How does a small protein grip a surface that is part grease and part charge? This site sets exposed leucine, isoleucine and phenylalanine side chains beside acidic residues and open backbone, so a binder must cover the nonpolar patches while satisfying the polar groups it buries. The target is a polymerase beta nucleotidyltransferase domain-containing protein from Cytophagales, possibly just one domain of it, and the binder is a helical miniprotein of 94 residues.

Target sequence: MLQNLHSIWKKHKVQKVYLFGSYARNQQKPTSDIDFLIHHAHDFSLFDLINLQLDLEKELTINVDLISNDSVSKFLKDSINRDKILIYSQNEAFENIFSEQNKF

Starting binder: SSQAEVRRVRRLMIRALRNGVGFNSLARAAAKRVGVEYTPEVEERLTETFFAAVDAIENDDEEFESVEELAAFRNRKRAEIRADFERVVRELRQ

Predicted starting complex, target first:
């Protein structure tokens, strides 16, 4: 599931993605939203985020909830920082893809 | 293009705003422009101002014929929030 999102993250030029919430705790129910924290560049607009969300919902066929590094800091409080799992980094994902393709 | 598409994009816009998207850049710029230190008190007051604006946006009955019109509406609301933030920061300085 999460590995299928790599091309979407790259397409939208996001810098980092953290999974958080019930999916990060492995406590999700069939009706749970999947929660992502998006780190993006300064010029990433609200409608860029909406376009990202549309692609994610199409791929995942479940509801997606996005917050970003432009959100108010109370949404980035200790509970999110405690539970969050890094699932994509622009630099690490590039290195990982390149390394996987070039390994023995 | 369709009214269903416009309504879907509007719902996603409201959800993003409810998640505070757009807050940090406006809040920090307002404090800098007015010349006030960005403290937790400033952040708390601007947070209240932001979500009051989000409430007003969600309850706004204006209808849109296209995503372009919705984007223009969002730009107007962002300018209003910017002005409100600057006013609030000036009040805090006093």
């Amino acid at each position: 599931m999460l590995q299928n999102l790599h091309s979407i993250w790259k397409k939208h030029k996001v810098q980092k993605v953290y999974l958080f919430g019930s999916y990060a705790r492995n406590q999700q129910k069939p009706t749970s939203d999947i929660d992502f924290l998006i780190h993006h560049a300064h010029d990433f607009s609200l409608f860029d985020l909406i376009n990202l969300q549309l692609d994610l919902e199409k791929e995942l066929t479940i509801n997606v909830d996005l917050i970003s590094n432009d959100s108010v800091s109370k949404f980035l409080k200790d509970s999110i920082n405690r539970d969050k799992i890094l699932i994509y980094s622009q630099n690490e994902a590039f290195e990982n893809i390149f390394s996987e393709q070039n390994k023995f | 293009s369709s009214q269903a598409e416009v309504r879907r994009v509007r719902r996603l816009m409201i959800r993003a705003l409810r998640n505070g998207v757009g807050f940090n850049s406006l809040a920090r710029a307002a404090a800098k422009r007015v010349g006030v230190e960005y403290t937790p008190e400033v952040e708390e007051r601007l947070t209240e101002t932001f979500f009051a604006a989000v409430d007003a946006i969600e309850n706004d009955d204006e209808e849109f014929e296209s995503v372009e019109e919705l984007a223009a509406f969002r730009n107007r609301k962002r300018a209003e929030i910017r002005a409100d933030f600057e006013r609030v920061v000036r009040e805090l300085r006093q």

All structures and binding outcomes here come from computation, not measurement. Each candidate carries substitutions in the binder and is compared with the baseline, the best design up to that point.

## Candidate 1

What does p.Arg8Gln/p.Leu12Met do to the first helix?

Prediction: The pair is expected to hurt badly, leaving no reliable pose. In the baseline, Arg8 lies against target Leu54 and forms a salt bridge with Glu57, while Leu12 rests on target Ile50, Gln53 and Leu54. Glutamine lacks the charge and methionine is more flexible; either could be responsible.

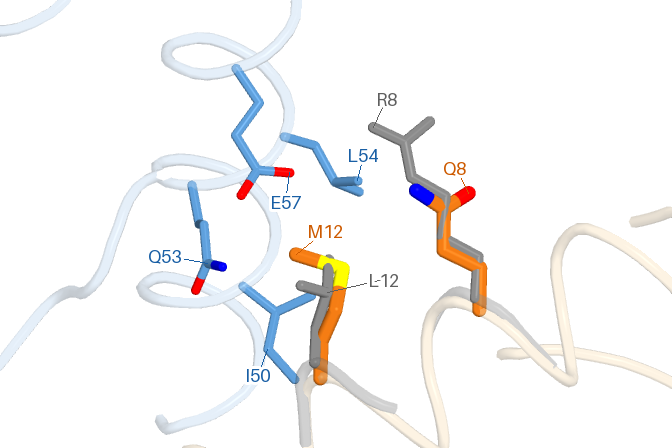
p.Arg8Gln/p.Leu12Met near target Ile50, Gln53, Leu54 and Glu57, with old side chains gray, new ones orange and target residues blue. Dashes in these pictures mark polar contacts in a single prediction; some don't hold up in repeat predictions, and the text doesn't count them.

## Candidate 2

How does the second helix take p.Phe23Tyr/p.Asn24Gly?

Prediction: Binding is expected to stay about level. Both positions keep their backbone hydrogen bonds to target Asp70, which may explain the tolerance. Tyr23 adds target Ser71 to the existing Val72 contact, Gly24 loses its packing on Asp70, and binder Arg28 gains a salt bridge there. The baseline stands.

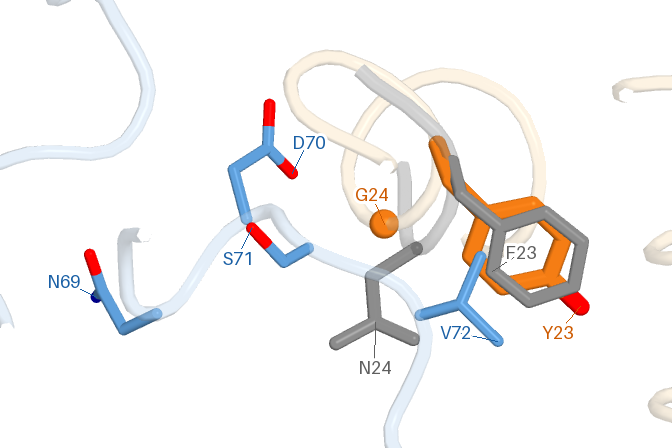
p.Phe23Tyr/p.Asn24Gly beside target Asn69, Asp70, Ser71 and Val72.

## Candidate 3

What follows from p.Asn19Phe, late in the first helix?

Prediction: This is expected to hurt severely, and no convincing complex emerges. Asn19 hydrogen-bonds to target Asp65 and the Leu66 backbone, touches Ile67, and bonds to Ser71 through its own backbone. A phenyl ring cannot replace the amide's bonds and probably leaves polar partners unsatisfied.

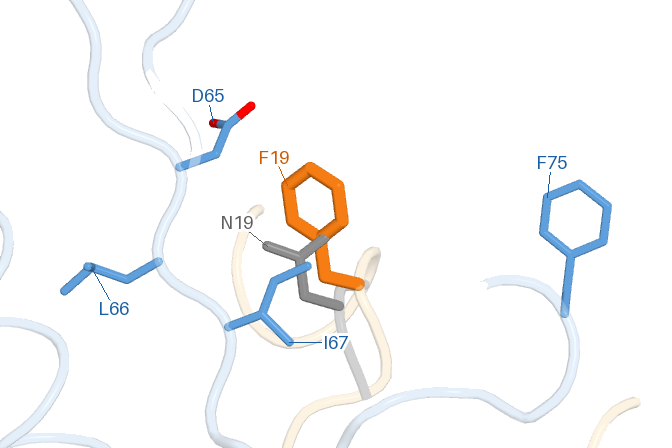
p.Asn19Phe with target Asp65, Leu66, Ile67 and Phe75.

## Candidate 4

And p.Leu17Trp/p.Ser25Gln, spanning the first two helices?

Prediction: Expect it to hurt greatly; the placement becomes uncertain. Leu17 sits against target Leu46, and Ser25 hydrogen-bonds to target Asp70 through both backbone and side chain. Both replacements are larger, so crowding is plausible at either site.

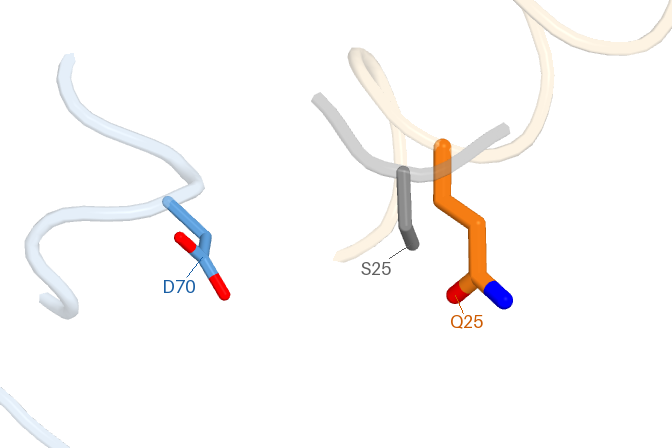
The p.Ser25Gln substitution beside target Asp70.

## Candidate 5

What if the first helix carries p.Ala16Tyr/p.Leu17Trp?

Prediction: These rings are expected to hurt sharply, with no dependable pose. Ala16 only grazes target Leu46 and Leu49, and Leu17 contacts Leu46, but light contact need not mean spare room. Trp17 appears in both this setback and the previous one, though never alone.

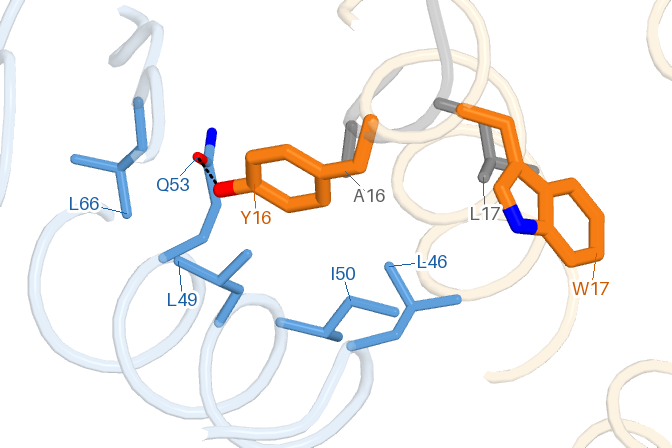
p.Ala16Tyr/p.Leu17Trp near target Leu46, Leu49, Ile50, Gln53 and Leu66.

## Candidate 6

How does p.Val21Leu fare in the loop after the first helix?

Prediction: It is expected to hurt a great deal, and the binder finds no credible placement. Val21 nestles against target Leu46 and Leu49. Leucine is also nonpolar, with its branch farther out, and the contacts do not explain so large a loss.

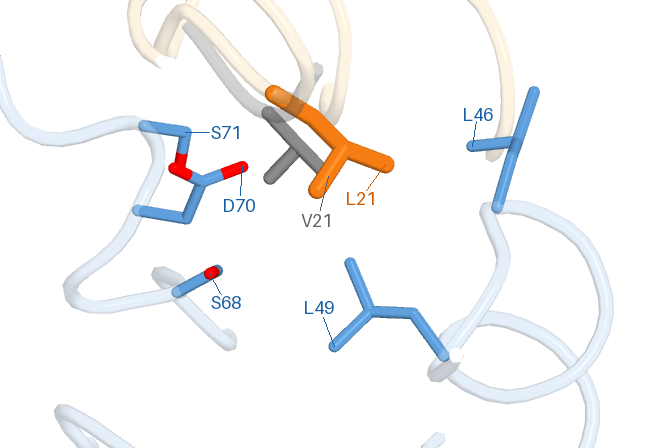
p.Val21Leu among target Leu46, Leu49, Ser68, Asp70 and Ser71.

## Candidate 7

What comes of p.Met13Arg/p.Glu43Asp, in the first and third helices?

Prediction: Together they are expected to hurt heavily, leaving the pose unresolved. Met13 covers target Ile50, and Glu43 hydrogen-bonds to target Ser73. Arginine brings charge to a greasy patch and aspartate shortens the carboxylate's reach, but their effects cannot be separated.

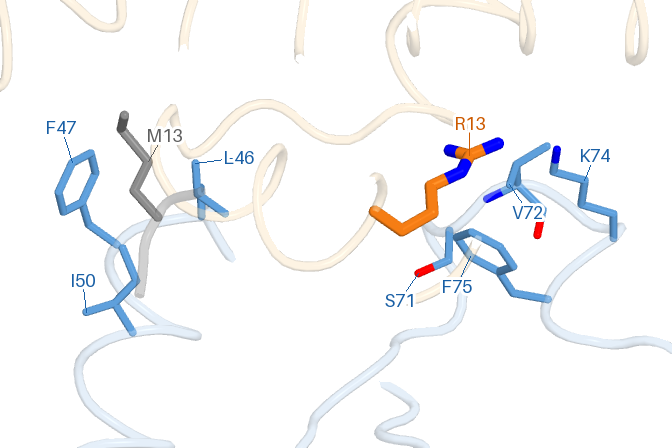
p.Met13Arg, overlaid on the earlier design's pose, with target residues including Leu46, Phe47 and Ile50.

## Candidate 8

What happens in the loop with p.Gly20Asp?

Prediction: The substitution is expected to hurt badly, and no trustworthy pose remains. Gly20 skims target Asp70, Ser71, Val72 and Phe75. Aspartate probably crowds this close approach, adds charge near another acid, or restricts the loop's backbone.

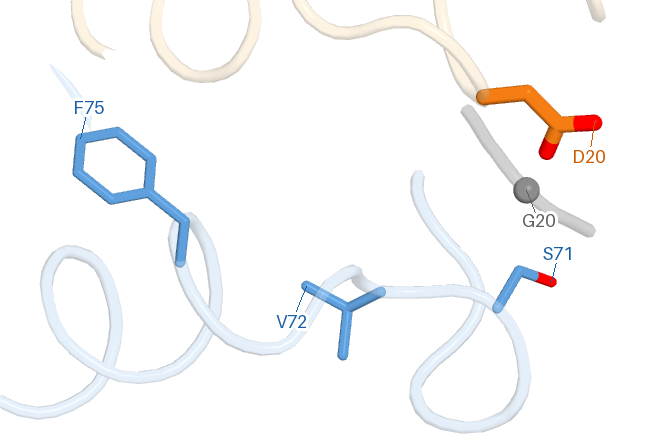
p.Gly20Asp facing target Ser71, Val72 and Phe75.

## Candidate 9

Where does p.Leu12Asn/p.Arg15His leave the first helix?

Prediction: The combination is expected to hurt severely, with the docking left in doubt. Asparagine puts a polar amide where Leu12 meets target Ile50, Gln53 and Leu54. Histidine, short and mostly neutral, is unlikely to reproduce Arg15's salt bridge with target Glu57. Either change might suffice.

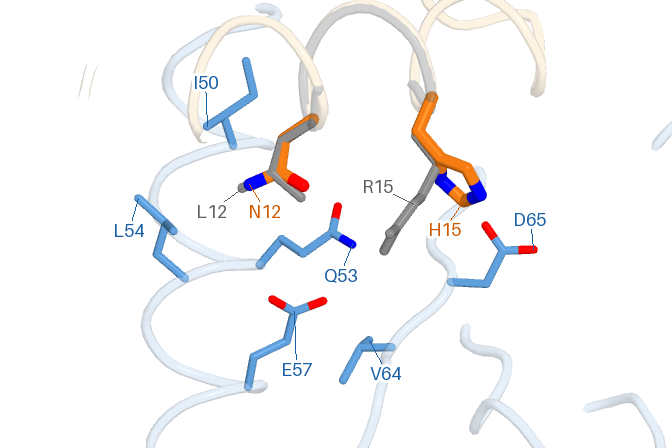
p.Leu12Asn/p.Arg15His, overlaid on the earlier design's pose, near target Ile50, Gln53, Leu54, Glu57, Val64 and Asp65.

## Candidate 10

What about p.Glu43Tyr alone, in the third helix?

Prediction: Tyrosine is expected to hurt greatly, giving no settled pose. It replaces the flexible acid that hydrogen-bonds to target Ser73 with a bulky neutral ring. This polar edge may depend on both glutamate's charge and its reach.

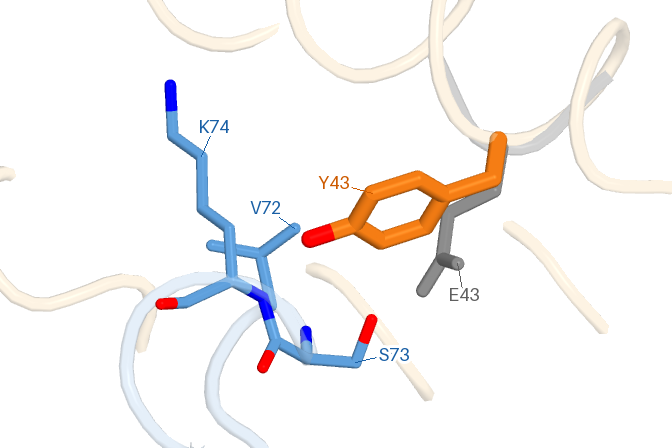
p.Glu43Tyr, overlaid on the earlier design's pose, beside target Val72, Ser73 and Lys74.

## Candidate 11

How does the fourth helix respond to p.Ala71Glu?

Prediction: It is expected to help, and this becomes the baseline. Alanine and glutamate both lie against target Phe47. Glutamate's methylenes may cover more of the ring while its charge stays in water, but no new contact accounts for the gain.

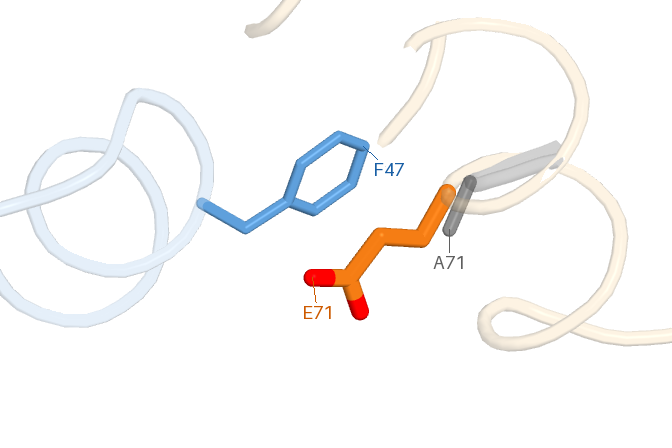
p.Ala71Glu next to target Phe47.

## Candidate 12

With Glu71 in place, what does p.Glu43Leu do?

Prediction: Leucine is expected to hurt, so it is dropped. In this baseline Glu43 only brushes target Ser73, whereas Leu43 leans on target Lys74. That new contact apparently fails to compensate for removing an acid near a lysine.

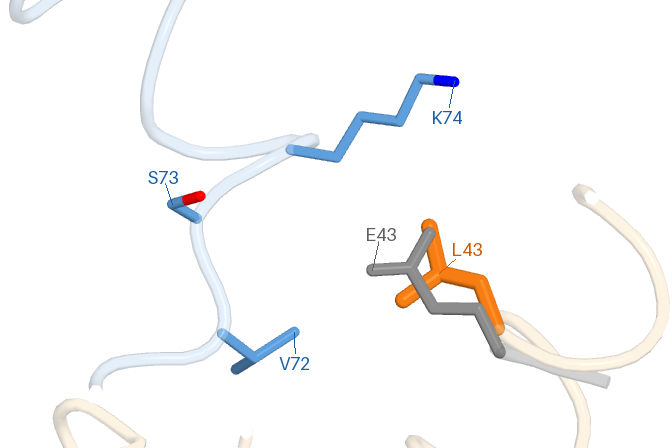
p.Glu43Leu beside target Val72, Ser73 and Lys74.

## Candidate 13

What is the effect of p.Val21Phe/p.Glu44Asp, in the loop and third helix?

Prediction: The pair is expected to help, and both are carried forward. Phe21 keeps valine's contacts with target Leu46 and Leu49 and adds Phe44, Ser45 and Ser68. Binder Met13 shifts from target Ile50 to Leu46, while binder position 44 has no stable contact before or after. The ring is the likelier contributor, though it is not tested alone. Given leucine's result, shape seems to matter more than size here.

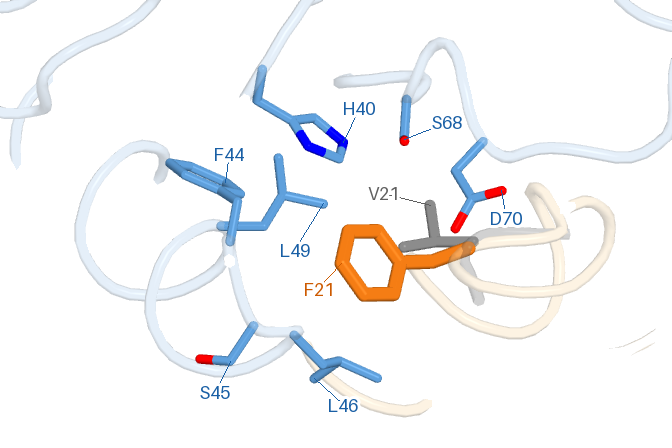
p.Val21Phe with target His40, Phe44, Ser45, Leu46, Leu49, Ser68 and Asp70.

## Candidate 14

How does p.Arg15Glu/p.Phe51Thr play out in the first and third helices?

Prediction: Expect this to hurt substantially. By now Arg15 forms salt bridges with target Asp33 and Asp65 and hydrogen-bonds to the Val64 backbone; Glu15 merely grazes target Gln53. Phe51 covers target Val72 and Phe75, while Thr51 makes no lasting contact. Reversed charge and lost packing may both contribute.

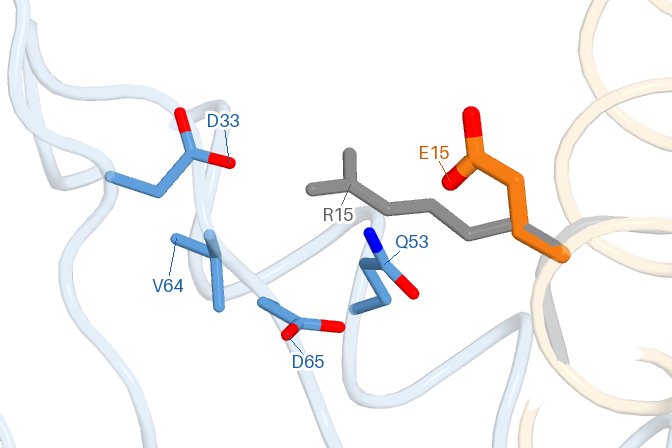
p.Arg15Glu near target Asp33, Gln53, Val64 and Asp65.

## Candidate 15

Does p.Pro40Asp, early in the third helix, matter?

Prediction: Little change is expected, and the baseline is kept. Neither residue engages the target consistently. Binder Arg15 loses its salt bridge with target Asp33, suggesting that this particular pairing is dispensable.

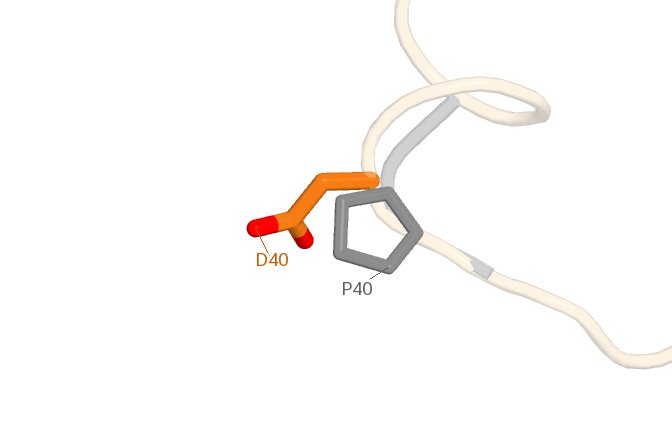
p.Pro40Asp, with no target residue close enough to draw.

## Candidate 16

What does p.Arg74Ala bring to the fourth helix?

Prediction: Alanine is expected to help, and it joins the baseline. Arg74 presses on target Leu46 and Phe47, whereas Ala74 just brushes them and Phe104. Binder Met13 regains target Ile50, Leu17 meets target Phe104, and Asn75 meets target Lys103. Removing a long, charged side chain probably lets the surrounding surfaces fit together better.

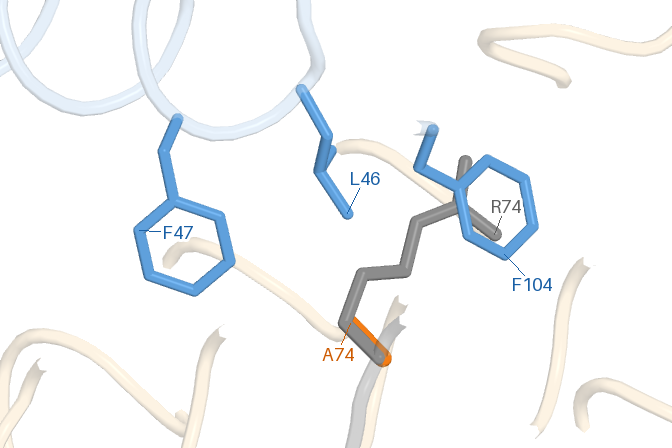
p.Arg74Ala, with the old binder overlaid on the new pose, near target Leu46, Phe47 and Phe104.

## Candidate 17

And p.Val67Ile/p.Leu70Lys, in the same helix?

Prediction: These are expected to hurt, and neither is kept. Val67 and Leu70 both touch target Phe47; Ile67 loses that contact, while Lys70 retains it. Binder Ala74 gains Phe47, but Val9 loses target Phe47 and Ile50, and Arg15 stops packing on target Asp65. Either substitution may unsettle the nonpolar cluster.

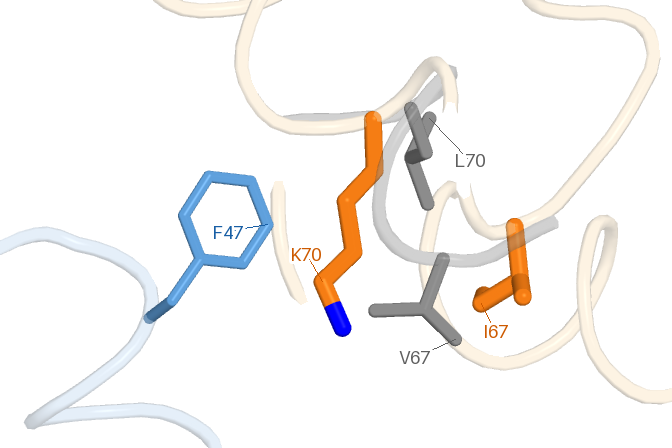
p.Val67Ile/p.Leu70Lys around target Phe47.

## Candidate 18

What does p.Phe51Tyr change in the third helix?

Prediction: The effect is expected to be roughly neutral, so Phe51 stays. Tyrosine keeps target Val72 but loses Phe75. Binder Thr47 also loses Val72, and Arg78 loses its hydrogen bond to the target's Gln101 backbone. The retained ring seems sufficient, with no benefit from the hydroxyl.

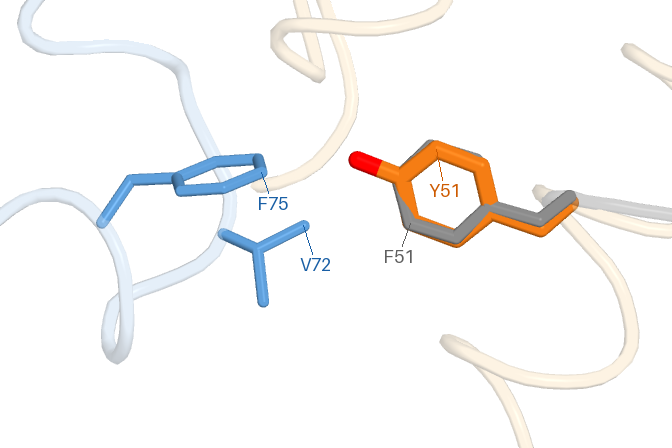
p.Phe51Tyr beside target Val72 and Phe75.

## The resulting design

The best design is candidate 16, which carries p.Val21Phe/p.Glu44Asp/p.Ala71Glu/p.Arg74Ala relative to the start. It is predicted to bind far better than the starting design, with a confidently modelled interface.

Final binder: SSQAEVRRVRRLMIRALRNGFGFNSLARAAAKRVGVEYTPEVEDRLTETFFAAVDAIENDDEEFESVEELEAFANRKRAEIRADFERVVRELRQ

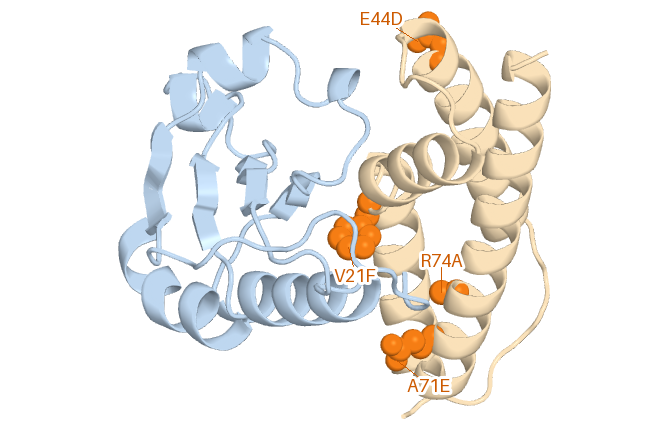
The whole final complex, with the target pale blue, the binder pale orange and side chains that differ from the start as orange spheres.

## What this target wants

The predictions favor close nonpolar coverage of the target's Leu46, Phe47, Leu49, Ile50 and Leu54. Binder Val9, Leu12, Met13, Leu17, Val67 and Leu70 supply it, joined by phenylalanine at 21, glutamate at 71 and a small residue at 74. An aromatic ring at binder position 51 suits target Val72. In the final model, binder Leu17, Leu26, Asn75, Arg78 and Ile81 also gather around the target's terminal Phe104.

At the polar border, they favor binder Arg8 and Arg15 facing the target's acids, Asn19 bonding to target Asp65 and the Leu66 backbone, and the backbone of binder positions 23 to 25 cradling target Asp70. Binder Glu43 suits target Ser73, and in the final model Asp44 pairs with target Lys74.

The predictions argue against phenylalanine at binder position 19, aspartate at 20, leucine at 21, and tyrosine or leucine at 43. More tentatively, because these changes come only in pairs, they discourage large rings at 16 and 17, polar or charged residues at 12, 13 and 70, and loss of the positive charge at 8 or 15.